Scientist: The target is a flavin reductase family protein from Pseudomonadota, with this sequence: MLAAAISSCTLYSSPTMSLSSTAIEPRRFREALGHYASGITVITSHIEGEPIGFTCQSFHSVSMSPPLVSFSVMTNSASYPKIRRAGRFTVNILSDEQVRISNQFAQRGADKWHDVEWQKSPLGNPIIAGSLHWLDCEIHAEHPAGDHLIVIGEVKALNLQEGASTQPLLYFKGQYRNIAAHGAV

The starting design is a 66-residue minibinder: MSELDREIFQEIFEDAVDKVKEGYTPAEALEEAAISFNIGNGGMSDEQYDALQEFYKEKMEEYLSQ

Folding the sequences together gives this model.
């Protein structure tokens, strides 16, 4: 009697019921996420005479009051510990003329700042020449989320004037894209 | 190498194989596939990247020998 009841409880814990929760394969997940088109940014900072930067797709708005933005980065990022020490960063929103910049800041071990022109933001961070727009931030919070950190920045200054009209650099299905030009209708 | 790292490296390798089929050299293909991964994930550690290069060298040599 008791042994039979225990056996039934064991059957309720069959591992076959949990297989669906582990069925999301990383390649399928990444492919699905690639259908969400985005811009491209370079997150920059500066500490002890060293400019720091990395290419980031995960930029998003968070709050209007206070004005907050976010990005996420792997917990073992080579760049983010330096940005954390600085306590500040700038979001450089890339234009469609900046594929080289995007690639360069997405590579490890390369001289990321080779042939990169930039000027200091109000907080002292690099504003990359040719950027479509920029937002200058102090780190507001960090939140662990799986294998990433979600980093929240409070925007302290931003680009007050539109430069020459340019188009954004876009990313879709793992490829750079541009806004399509239309002829007169 | 963690199971997550192995899955990531396998994904990058498969993307790189597609690029080799399109005419990229193996070195170019790794660079492009790694850039694509880093754009979406904010980068990888120096240790992860070194491990990726070792994994890729072995896997790509295996692929090209077929």

Where does it sit on the target?

Colleague: Its site includes the target's positively charged Arg27, Arg30 and Arg108, along with Met74, Ala106, Tyr171 and Tyr176. All structures and outcomes here are computed predictions, not measurements. Each mutant is compared with the parent, the best design so far.

Scientist: Binder Asp46, in a loop, forms a salt bridge with target Arg108. What consequence does D46Q have for binding?

Colleague: Predicted binding is about unchanged, so the parent stays. Gln46 loses the salt bridge but still rests against Arg108, suggesting that this charge pair adds little.

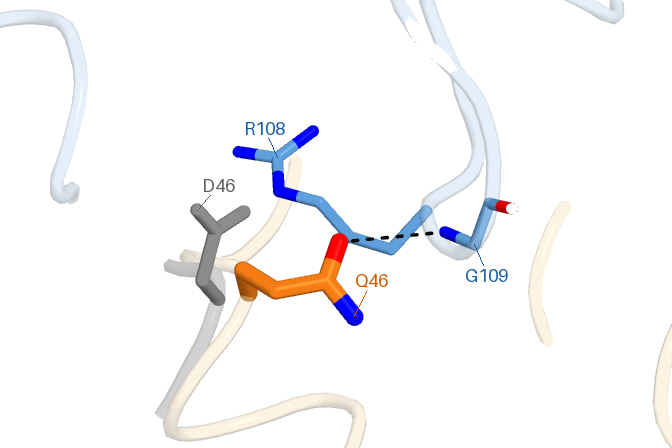
D46Q near target Arg108 and Gly109, with the old side chain gray, the new one orange and target residues blue. Here and below, any dashes link polar atoms that lie close in one sampled model; the description keeps to bonds found in a majority of the models.

Scientist: Gly40, in the binder's second helix, only grazes target Gln57. How would binding shift with G40R?

Colleague: It is predicted to strengthen, and this mutant becomes the parent. Arg40 lies against target Arg30. Both are positive, so the added packing presumably outweighs the repulsion.

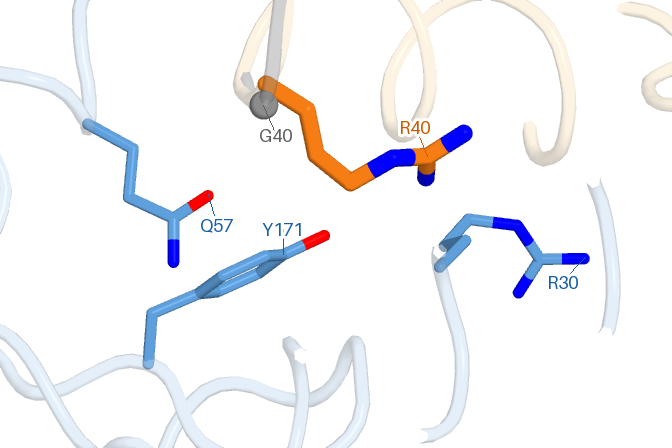
G40R with target Arg30, Gln57 and Tyr171.

Scientist: Lys19, in the binder's first helix, has no lasting target contact. Is K19H an improvement over the parent?

Colleague: No, it's predicted to be on par, and Lys19 stays. His19 doesn't engage the target either, which probably explains the tie.

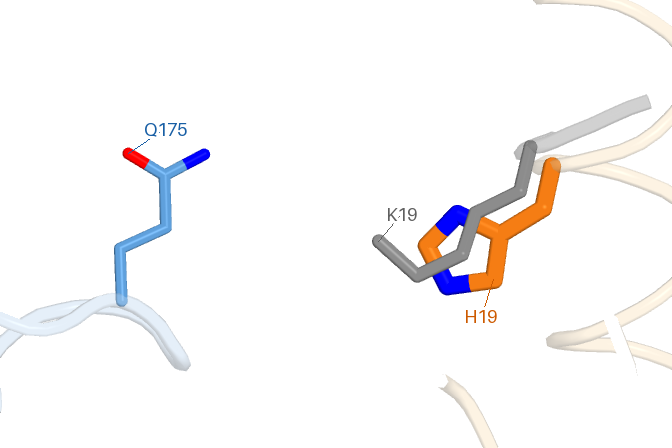
K19H with target Gln175.

Scientist: The binder's loop residue Tyr49 leans on target Arg108. Is the Y49F mutant a poorer binder?

Colleague: No, it is modelled as equivalent, and the parent stands. Phe49 keeps that contact, so the tyrosine hydroxyl seems dispensable.

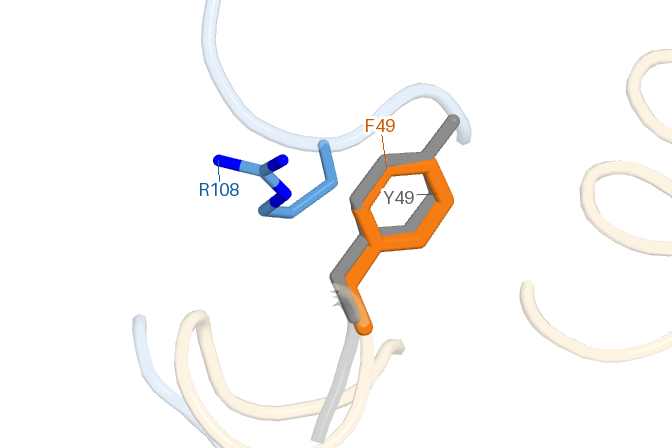
Y49F with target Arg108.

Scientist: Y49D exchanges that same ring beside target Arg108 for a short, acidic side chain. What does that do to binding?

Colleague: Predicted binding becomes stronger, and the replacement is carried forward. Asp49 still touches Arg108, while binder Ala34 gains contact with it and binder Ile35 with target Ala106. Binder Asp46 and Asp50 lose their salt bridges to Arg108, and Asp49 forms none, so a better fit around a smaller residue seems likelier than charge pairing.

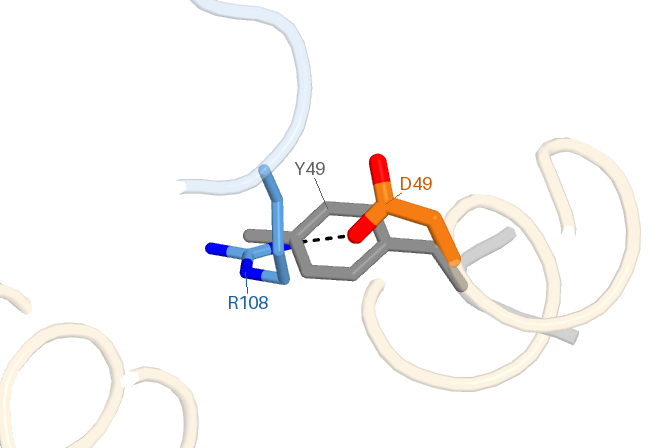
Y49D with target Arg108.

Scientist: Asn38, in the binder's second helix, sits against target Ala106 and hydrogen-bonds to its backbone. How would binding shift with N38G?

Colleague: It is expected to weaken, so Asn38 stays. Gly38 merely brushes target Thr55 and Ala106, and the packing of binder Ile35 against Ala106 and binder Asn41 against target His148 disappears. Losing the hydrogen bond probably hurts, and glycine may also loosen the helix.

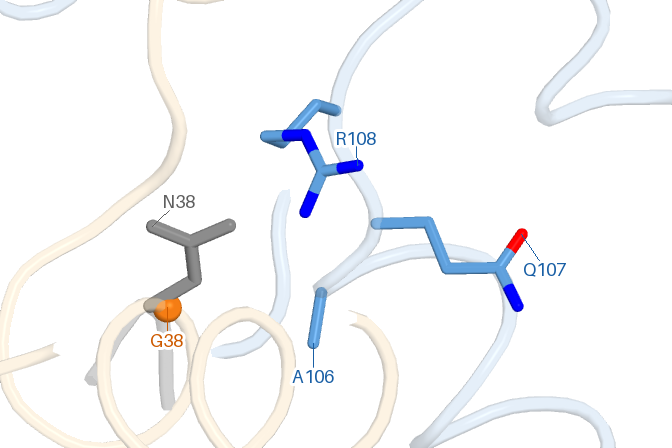
N38G with target Ala106, Gln107 and Arg108.

Scientist: Glu11, in the binder's first helix, makes a salt bridge with target Arg30. Is E11V an improvement?

Colleague: No, it's a predicted step backward and is dropped. Val11 touches Arg30 but cannot pair with its charge, and binder Arg40 loses its packing there. The glutamate may be what lets those arginines lie together.

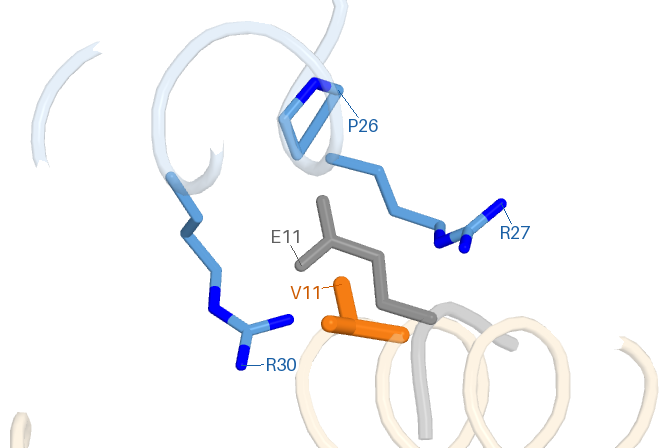
E11V with target Pro26, Arg27 and Arg30.

Scientist: One turn along, binder Asp15 forms salt bridges with target Arg27 and Arg30. Does D15W make a poorer binder?

Colleague: Yes, a poorer one in the predictions, so Asp15 remains. Trp15 lies against Arg30, but the salt bridges are gone. A bulky ring apparently cannot substitute for negative charge at this basic patch.

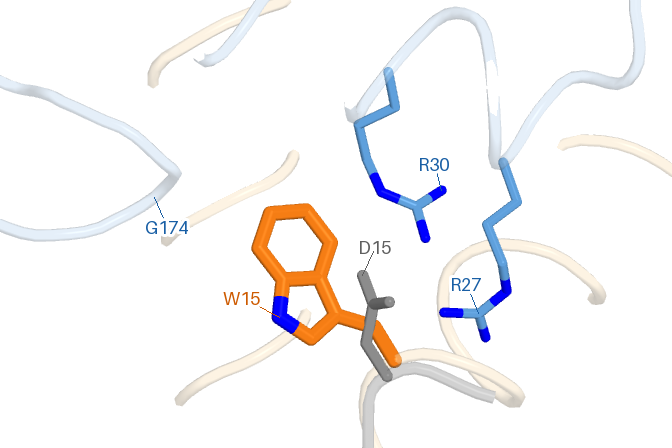
D15W with target Arg27, Arg30 and Gly174.

Scientist: Binder Arg40 rests against target Arg30. What consequence does R40T have?

Colleague: Computed binding becomes weaker, and the parent keeps Arg40. Thr40 leaves Arg30 and only skims target Gln57 and Tyr171. It is probably too short to supply the same packing.

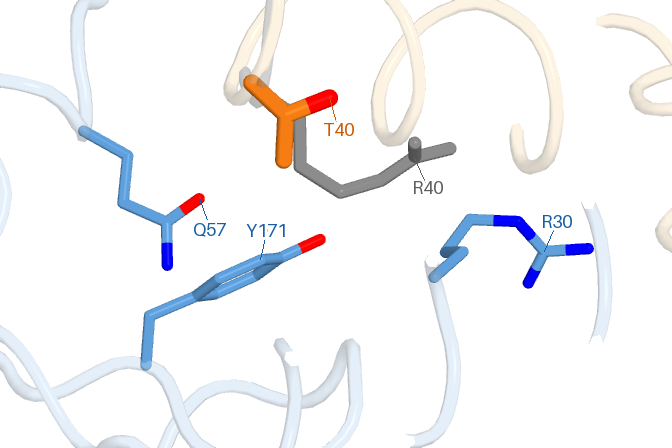
R40T with target Arg30, Gln57 and Tyr171.

Scientist: E11K reverses the charge of binder Glu11, the salt-bridge partner of target Arg30. How would binding shift?

Colleague: It is predicted to weaken greatly, so Glu11 stays. Lys11 hardly contacts Arg30, and binder Arg40 again loses its packing there. Elsewhere, target Asn76 trades a hydrogen bond with binder Gln48 for one with binder Asp5. Adding positive charge among arginines likely explains why lysine costs more than neutral valine.

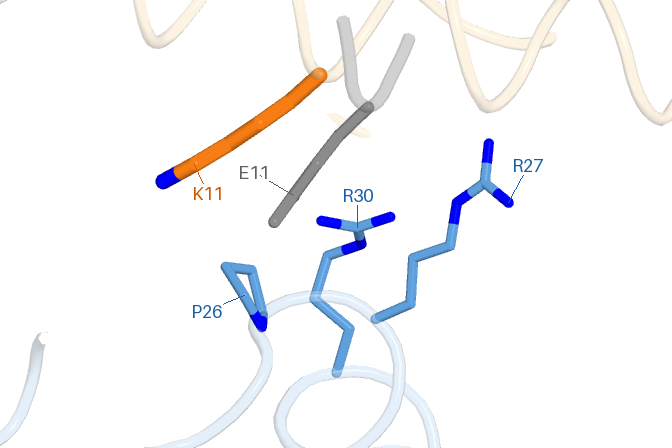
E11K with target Pro26, Arg27 and Arg30.

Scientist: R40H puts a ring in place of the binder arginine that lies against target Arg30. Is that an improvement?

Colleague: No, it's predicted to be a large step backward and is discarded. His40 hydrogen-bonds to target Gln57 but gives up Arg30. Arginine's reach again seems important, though the contacts don't explain why histidine costs more than threonine.

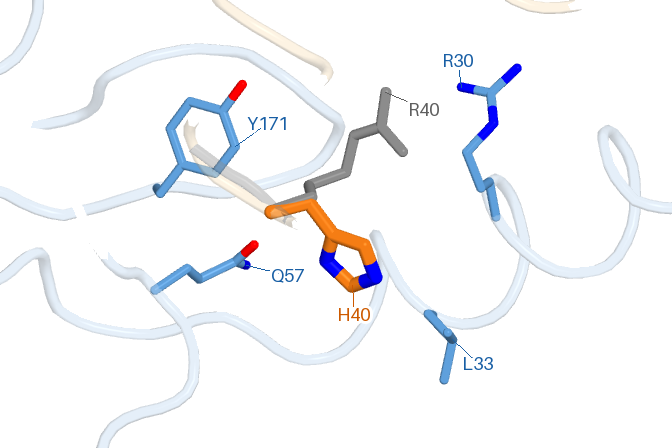
R40H with target Arg30, Leu33, Gln57 and Tyr171.

Scientist: Gly43, in the binder's loop, lightly touches target Met74 and Ser77. Is the G43A mutant a poorer binder?

Colleague: Yes, it is modelled as poorer, and Gly43 stays. Ala43 gains a backbone hydrogen bond with target Ala78, and binder Leu4 meets Met74. However, the salt bridges from binder Glu14 to target Arg27 and binder Asp15 to target Arg30 break. A less flexible loop may shift how the first helix sits.

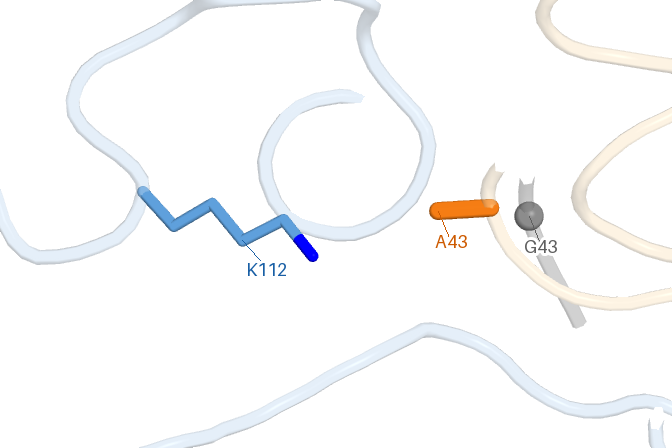
G43A with target Lys112.

Scientist: Asn41, in the binder's second helix, nestles against target Met74 and His148, hydrogen-bonding to His148 and pairing backbones with Met74. What does N41F do to binding?

Colleague: Predicted binding becomes weaker, so Asn41 is retained. Phe41 contacts target Arg30 and His148, with a backbone hydrogen bond to the latter, but loses Met74. Extra packing elsewhere doesn't compensate, suggesting that this spot suits a compact polar residue.

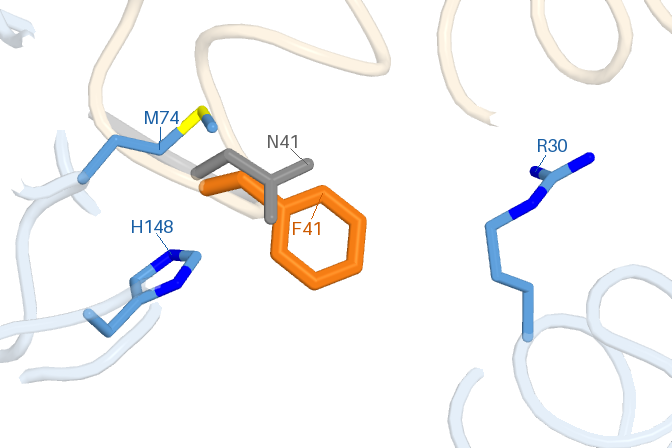
N41F with target Arg30, Met74 and His148.

Scientist: In the same helix, binder Ile35 fits against target Asn103, Ala106 and Gln107. How would binding respond to I35Q?

Colleague: It is expected to weaken, leaving the parent unchanged. Gln35 still touches Asn103 and Ala106 and hydrogen-bonds to the Asn103 backbone, but loses Gln107. Binder Glu14 also loses its salt bridge to target Arg27. Isoleucine's nonpolar fit appears worth more than the new bond.

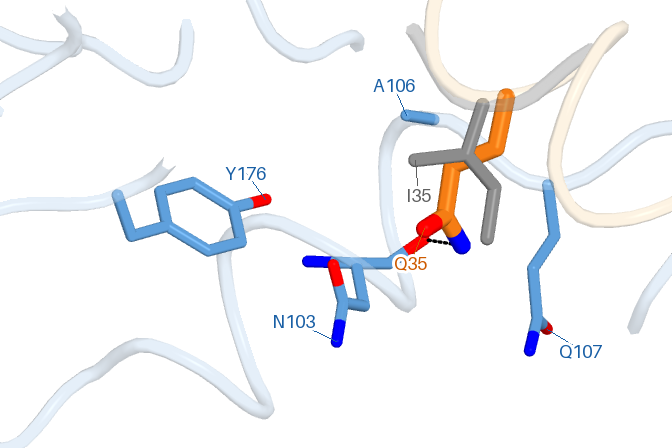
I35Q with target Asn103, Ala106, Gln107 and Tyr176.

Scientist: Back in the loop, binder Asp49 touches target Arg108. Does D49R improve on the parent?

Colleague: No, it's a computed step backward and isn't kept. Arg49 contacts target Arg108 and Gly109, while binder Glu14 again loses its salt bridge. A long, positive side chain probably sits poorly beside Arg108.

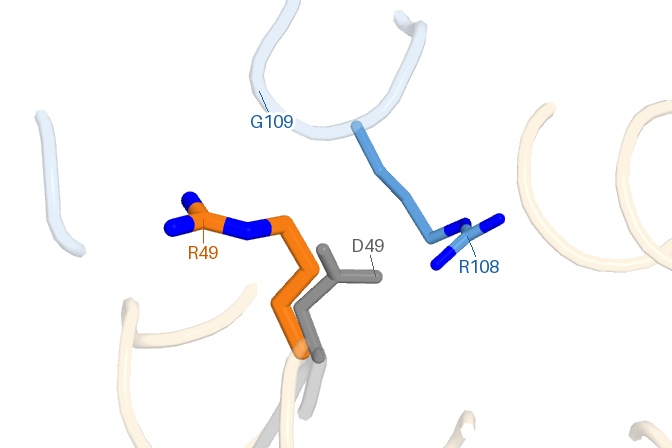
D49R with target Arg108 and Gly109.

Scientist: D49P replaces that same aspartate beside target Arg108 with proline. Is this mutant a poorer binder?

Colleague: No, it is a better predicted binder and becomes the parent. The Pro49 backbone hydrogen-bonds to Arg108. Binder Leu4 gains contact with target Met74 and Asn76, and binder Asp5 takes over from Gln48 in bonding to Asn76, although binder Glu14 loses its salt bridge and binder Ala34 its Arg108 contact. Position 49 evidently needs no negative charge, and compact, rigid proline may shape the loop favorably.

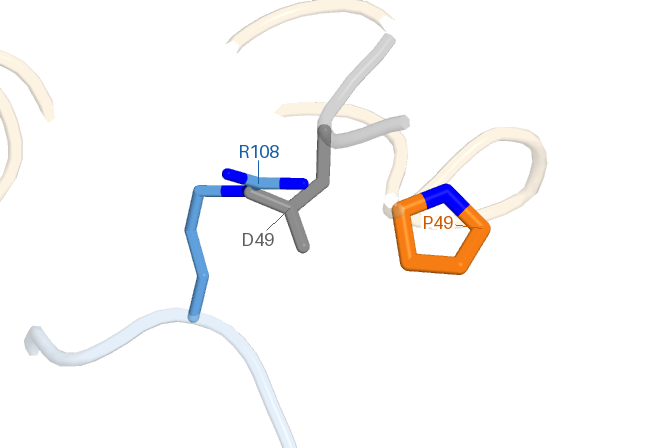
D49P with target Arg108.

Scientist: Gln53, in the binder's third helix, makes no consistent target contact. What consequence does Q53D have?

Colleague: Predicted binding becomes stronger, and the replacement is kept. Asp53 forms a salt bridge with target Arg108, as does binder Glu31, and binder Ala34 regains contact there. Binder Met44 leaves Arg108 and pairs its backbone with target Ala78. The acids probably help hold the arginine in place.

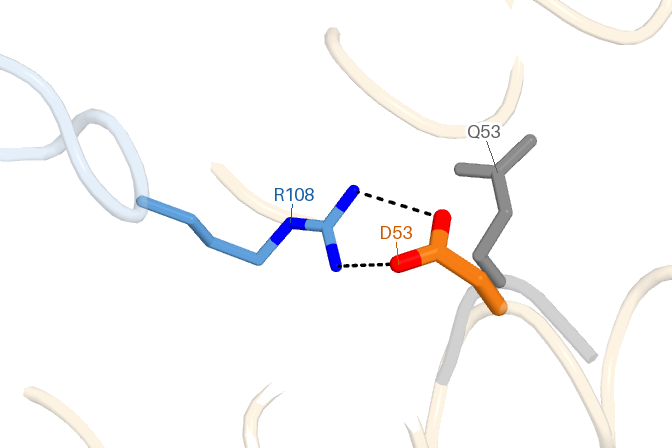
Q53D with target Arg108.

Scientist: Which design is best overall?

Colleague: The G40R/Y49P/Q53D mutant, predicted to bind far better than the start, with a confidently modelled interface. Its sequence is: MSELDREIFQEIFEDAVDKVKEGYTPAEALEEAAISFNIRNGGMSDEQPDALDEFYKEKMEEYLSQ

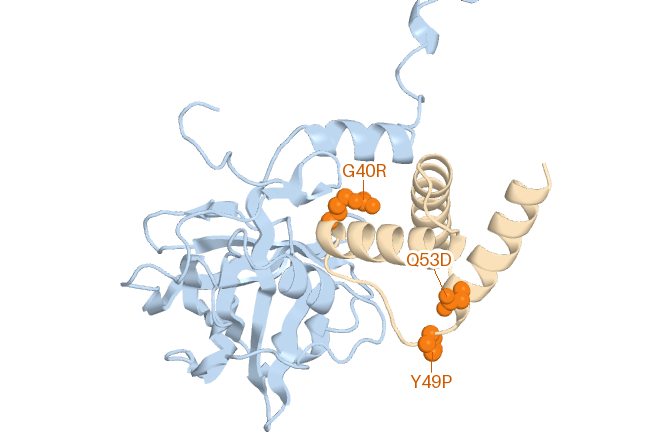
The final complex, with the target pale blue, the binder pale orange and side chains that differ from the start as orange spheres.

Scientist: What does this target want from a binder?

Colleague: The predictions favor well-placed acids facing its arginines: binder Glu11 and Asp15 at the target's Arg27 and Arg30 patch, and binder Asp53 at target Arg108. In the binder's second helix, they favor nonpolar Ile35, compact hydrogen-bonding Asn38 and Asn41, and long Arg40. Binder Phe37 against target Met74 and binder Ile39 against target Tyr171 and Tyr176 also line the interface, though no mutant tests them. In the binder's loop, glycine is preferred at 43 and proline at 49.

They argue against removing the acids at binder positions 11 and 15, placing a bulky residue at 41 or 49, or trading packing for a hydrogen bond at 35 or 40. Above all, they disfavor lysine at 11 and histidine at 40.